Designing a Minibinder for a Moritella Outer Membrane Protein

A row of beta strands covered in nonpolar side chains poses an awkward chemical problem. Its backbone hydrogen bonds are largely satisfied already, and its oily surface offers few directional cues to a partner. The target here, an outer membrane protein from Moritella, presents such a face, bordered by polar residues and a helical N-terminal segment.

The target sequence is: MKKQLLALTILTALSNNVTADMLGTYFGADVWKSGVDGTLSYNNTDFTTDYEDTYNYRIYAKFEHPIPLIPNVALSLSNIDIEGSSAGENINLKTVDFTLYYEFLDNDIVSLDAGVTWRQLNGTFEDGSTDVSFSGPLPMGYAYGEVGLPMFPLKAFAMINAIGITGDVYGDAEIGLAFMINPGYVLDWSIRAGYRIQQLDFKVDDVKADATIDGVFVGLEGHF

The starting binder, 90 residues long, is: SPLHLDEEFQEDLFKNAAKIVRAMKSSDEDSPAELFEAFLSLTSTVLDYAREHGLSLAAVKQIFAALAVLIATIDEFDDDDFEEFEEESN

All structures here are modeled, and all effects on binding are computed estimates that no experiment has tested.

In the starting model, the binder's second helix lays Leu35, Phe36, Phe39 and Leu40 across the strands, while its first and third helices extend the interface. Each trial mutates the best design so far, called the incumbent, and is judged against it.

Trial 1 makes the mutation F85I, which the calculation strongly disfavors. Binder Phe85, in the fourth helix, has no consistent contact with the target, yet the variant cannot be placed reliably. The contacts do not explain this result.

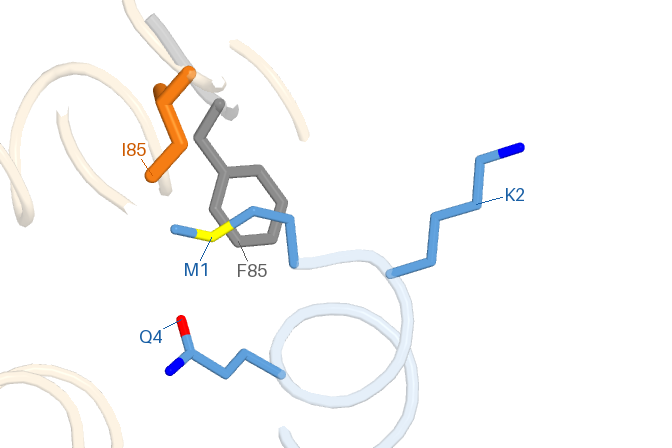
Binder mutation F85I is shown with target Met1, Lys2 and Gln4, with the old side chain in gray, the new one in orange and target residues in blue. Each close-up shows one of several predicted models, with close polar atoms joined by dashes; the text goes by what most predictions agree on, which may be fewer bonds.

Trial 2 combines V69Q and F77Q, and the pair is strongly disfavored. Binder Val69, in the third helix, grazes target Leu75, and Phe77, in a binder loop, rests against target Lys3. With two polar amides in their place, no dependable complex emerges. Lost nonpolar surface may be the cause, at either position or both.

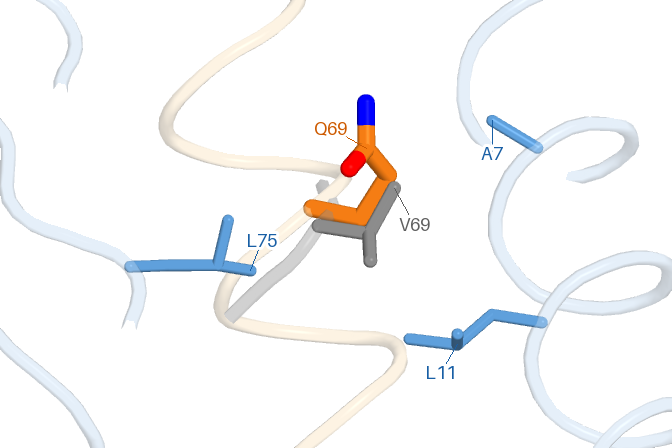
V69Q, superimposed on the incumbent's pose, is shown with target Ala7, Leu11 and Leu75.

In trial 3, S27T with F36Y is strongly disfavored. The binder's loop residue Ser27 only brushes target Asp81, whereas Phe36 lies against target Ala29, Val31, Gly219 and Leu220. The variant's placement is uncertain. That nonpolar patch plausibly has little to offer a tyrosine hydroxyl, although the threonine may share the blame.

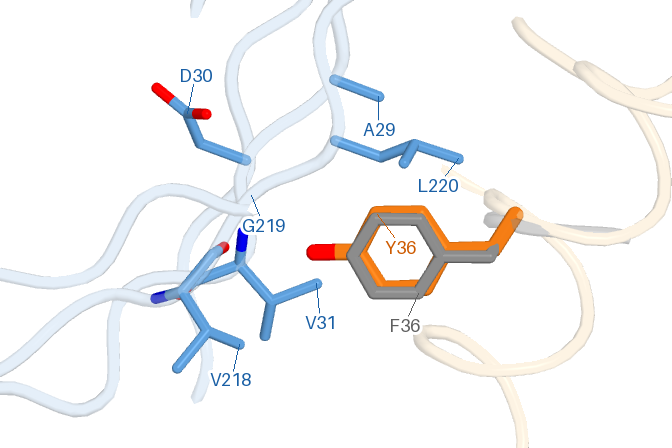
F36Y, overlaid on the incumbent's pose, is shown with target Ala29, Val31, Gly219 and Leu220.

Trial 4 pairs F14L with F39Y, and the calculation strongly disfavors the result. Binder Phe14, in the first helix, makes no lasting target contact, but Phe39 covers target Phe27, Gly28, Ala29, Ile59, Trp189 and Leu220. The variant finds no convincing binding mode, perhaps because burying a hydroxyl there is costly.

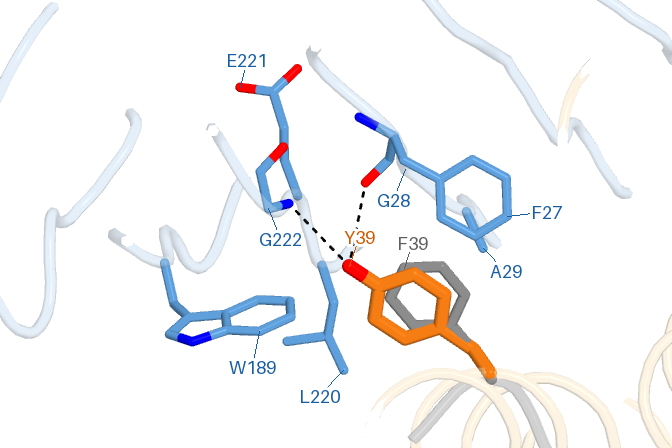
F39Y is shown with target Phe27, Gly28, Ala29, Trp189 and Leu220.

Trial 5 introduces F14Y and F39M, which together are strongly disfavored. Again the binder cannot be positioned with confidence. Methionine is nonpolar but lacks the flat ring that lay over target Gly28 and Ala29. Both replacements are consistent with a need for phenylalanine at binder position 39, but neither isolates it, since both variants also change Phe14.

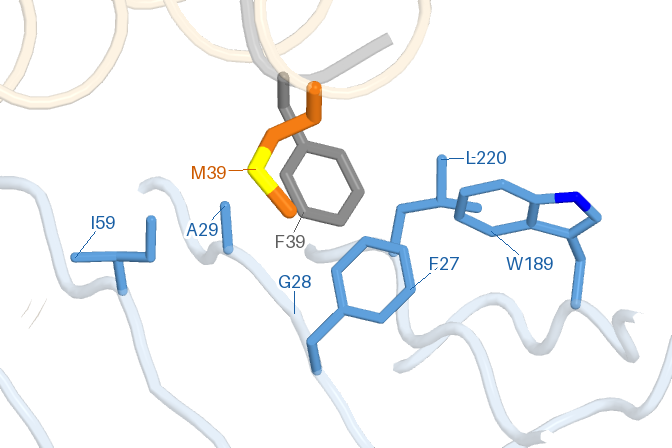
F39M is shown with target Phe27, Gly28, Ala29, Ile59, Trp189 and Leu220.

In trial 6, the calculation disfavors S31A with Q62R. Binder Ser31, early in the second helix, touches target Tyr57, and Gln62, in the third, meets target Ser15 and Ala20. The variant has no well-defined placement, so the cost could come from the missing hydroxyl or from the longer, charged arginine.

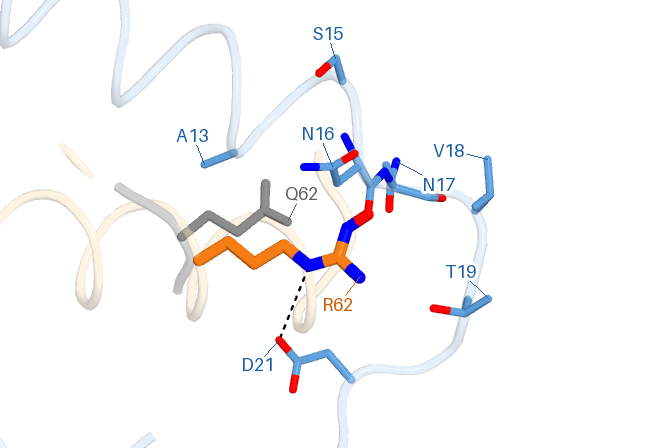
Q62R is shown with target Ala13, Ser15, Asn16, Asn17 and Asp21.

Trial 7 makes the mutation I71F, which the calculation strongly favors. Binder Ile71, in the third helix, scarcely reaches target Ile59 and Leu77, while Phe71 packs against both. The larger side chain probably fills a hydrophobic gap, outweighing a lost contact between binder Met24 and target Ser78. This variant becomes the incumbent.

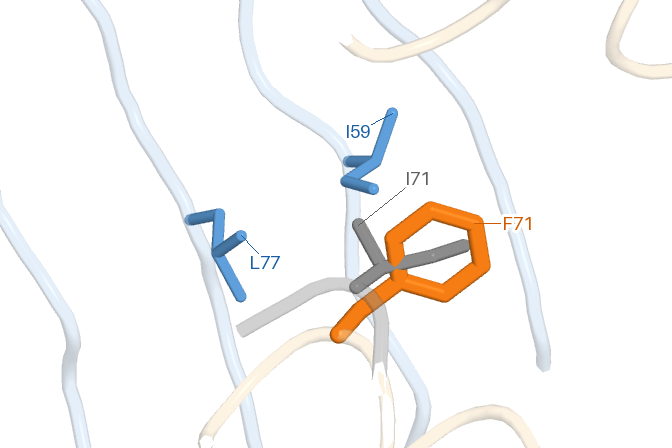
I71F is shown with target Ile59 and Leu77.

Trial 8 adds L40I and is strongly disfavored. In the incumbent, binder Leu40 sits against target Trp189 and Leu220, but isoleucine yields no reliable complex. The two side chains are isomers, which points to shape: isoleucine branches closer to the backbone and suits a helix somewhat less well.

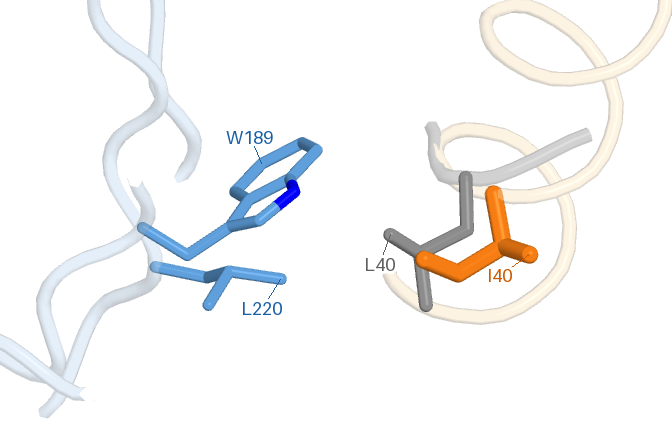
L40I, superimposed on the incumbent's pose, is shown with target Trp189 and Leu220.

In trial 9, L40F is strongly disfavored as well. Leucine's contacts with target Trp189 and Leu220 again give way to an uncertain placement. Since both a rebranched and an enlarged side chain fare badly, this position appears to require a particular fit as well as hydrophobicity.

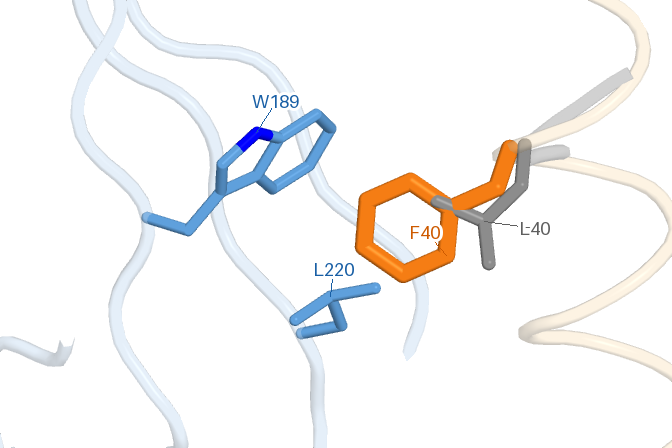
L40F, overlaid on the incumbent's pose, is shown with target Trp189 and Leu220.

Trial 10 combines S27K and L35F, and the pair is favored. Where binder Ser27 only skims target Glu83, Lys27 forms salt bridges with target Asp81 and Glu83 and a hydrogen bond to Asn90. Binder Phe35 keeps leucine's contacts with target Ala29 and Tyr57 and adds Asp30, Val31 and Ile59. Elsewhere, binder Ser31 exchanges packing for a hydrogen bond with target Tyr57, binder Phe85 reaches target Lys3, and binder Phe39 loses target Leu220. Charge pairing and broader packing are both plausible gains, but their shares cannot be separated. Both mutations join I71F in the incumbent.

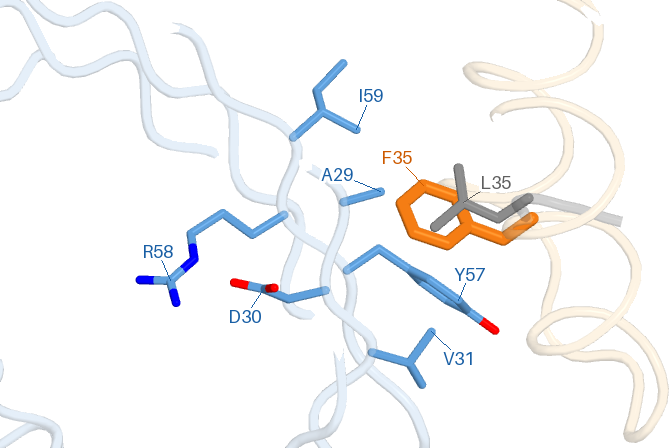
L35F is shown with target Ala29, Asp30, Val31, Tyr57 and Ile59.

Trial 11 tests P32R, which is disfavored. Arginine retains the binder proline's contacts with target Val31, Tyr55 and Tyr57 and adds a backbone hydrogen bond to Tyr57. Binder Phe39 regains target Leu220, but binder Phe36 loses it, and binder Phe85 leaves target Lys3. Proline may help set the geometry at the start of the second helix, a role for which an extra hydrogen bond need not compensate.

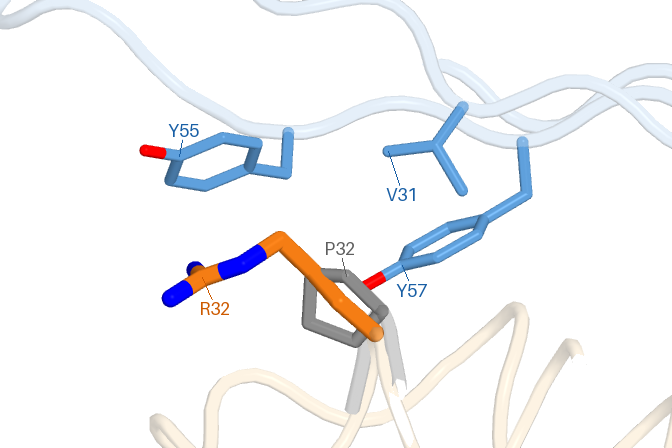
P32R is shown with target Val31, Tyr55 and Tyr57.

In trial 12, the calculation strongly disfavors F36N. Binder Phe36 now spans target Ala29, Val31, Val218, Gly219 and Leu220, and with asparagine the model settles on no trustworthy arrangement. A small amide presumably cannot cover this nonpolar patch and gains little by leaving water for it.

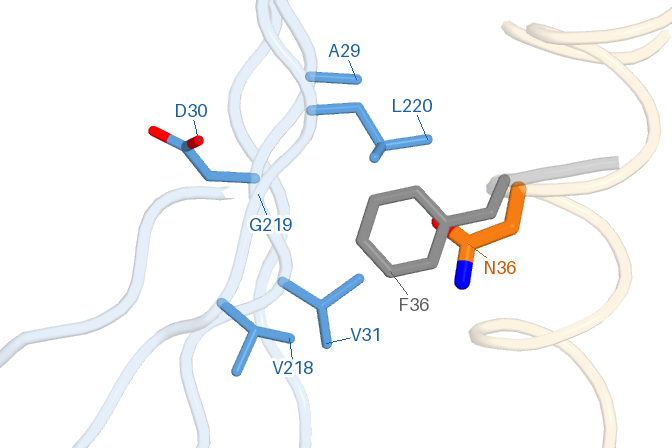
F36N, superimposed on the incumbent's pose, is shown with target Ala29, Val31, Val218, Gly219 and Leu220.

Trial 13 pairs M24F with F85Y and is strongly disfavored. In the binder's first helix, Phe24 preserves methionine's contacts with target Tyr57, Ile59 and Leu77 and its backbone hydrogen bond to Asn79, and adds packing against Arg58, Ser78 and Asn79. Binder Tyr85, however, gives up target Lys3 for a glancing touch on Lys2. Binder Ser31 also loses its hydrogen bond to target Tyr57, and binder Phe35 its contact with target Asp30. These losses may outweigh the local gain, and either mutation could cause them.

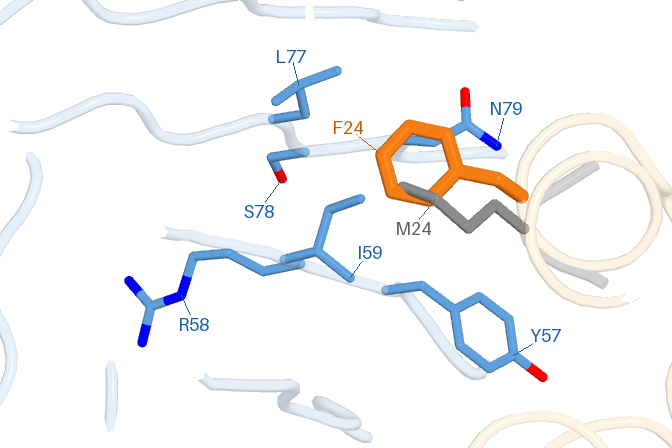
M24F is shown with target Tyr57, Arg58, Ile59, Leu77, Ser78 and Asn79.

Trial 14 introduces Q62E and A66L, to which the calculation is roughly indifferent. Binder Gln62 lies against target Ala13, Asn16, Asn17 and Ala20 and hydrogen-bonds to the backbone of both asparagines, whereas glutamate merely grazes Ala20. One turn along the helix, Leu66 loses alanine's contact with target Thr9. Binder Lys61 gains packing against target Asp21, while binder Phe85 loses target Lys3. The lost contacts with the N-terminal segment may therefore matter little, and the incumbent stands.

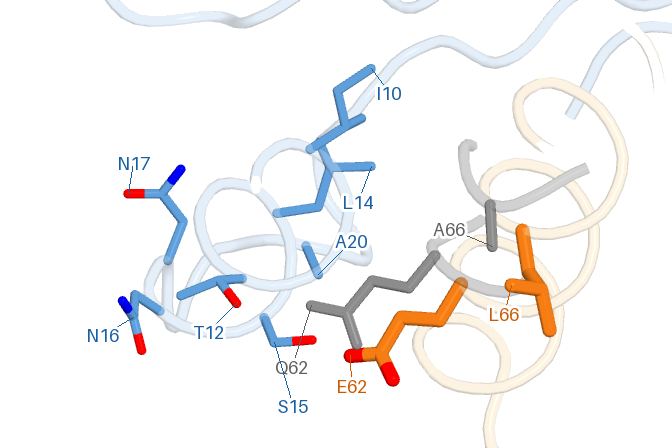
Q62E and A66L are shown with target Ile10, Leu14, Asn16, Asn17 and Ala20.

In trial 15, F36M with L57K is disfavored. Binder Met36 keeps target Ala29, Val31 and Gly219 but loses Val218 and Leu220, and it picks up target Asp30 as binder Phe35 lets go of it. In the third helix, binder Lys57 keeps leucine's contact with target Val186 but loses Phe224. Thinner hydrophobic packing at either site could account for the decline.

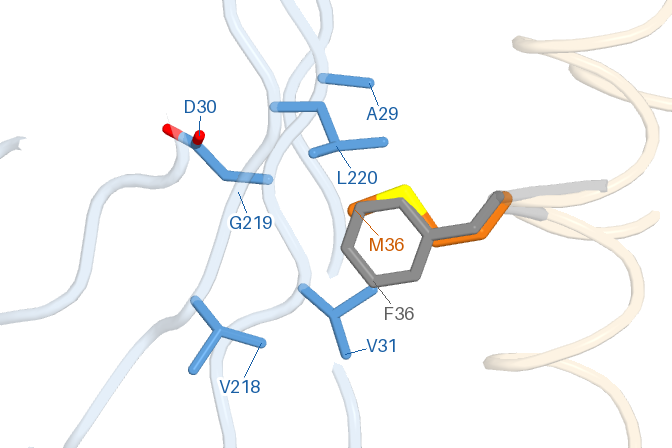
F36M is shown with target Ala29, Asp30, Val31, Val218, Gly219 and Leu220.

The best design overall carries S27K, L35F and I71F, and the calculation strongly favors it over the starting binder.

Its sequence is: SPLHLDEEFQEDLFKNAAKIVRAMKSKDEDSPAEFFEAFLSLTSTVLDYAREHGLSLAAVKQIFAALAVLFATIDEFDDDDFEEFEEESN

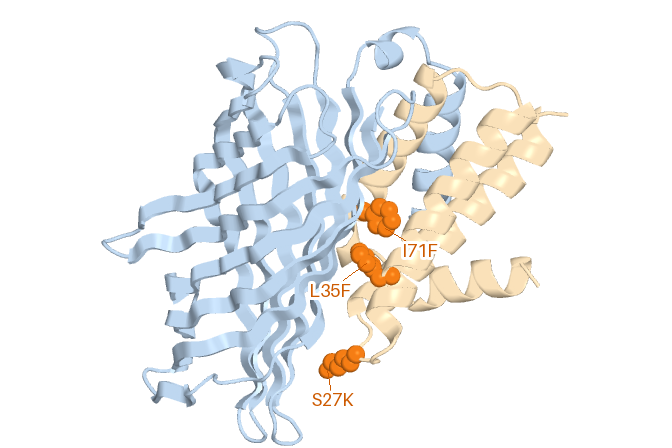
The final complex shows the target in pale blue and the binder in pale orange, with the side chains introduced by S27K, L35F and I71F as orange spheres.

The predictions favor a binder that covers this target's strands with closely fitted nonpolar side chains. The clearest gain is phenylalanine at binder position 71, beside target Ile59. Along the binder's second helix, they favor proline at 32, phenylalanine at 36 and leucine at 40, with phenylalanines at 35 and 39 supported only by paired mutations. Similarly paired evidence supports keeping binder Met24 and Leu57 and placing lysine at 27, opposite target Asp81 and Glu83. Binder Phe85 is worth retaining although its role is unclear, while positions 62 and 66 tolerate at least one joint change.

The predictions argue against polar groups in the central nonpolar patch, against rebranching or enlarging binder Leu40, and against judging a mutation by its own new contacts without checking what the rest of the interface loses.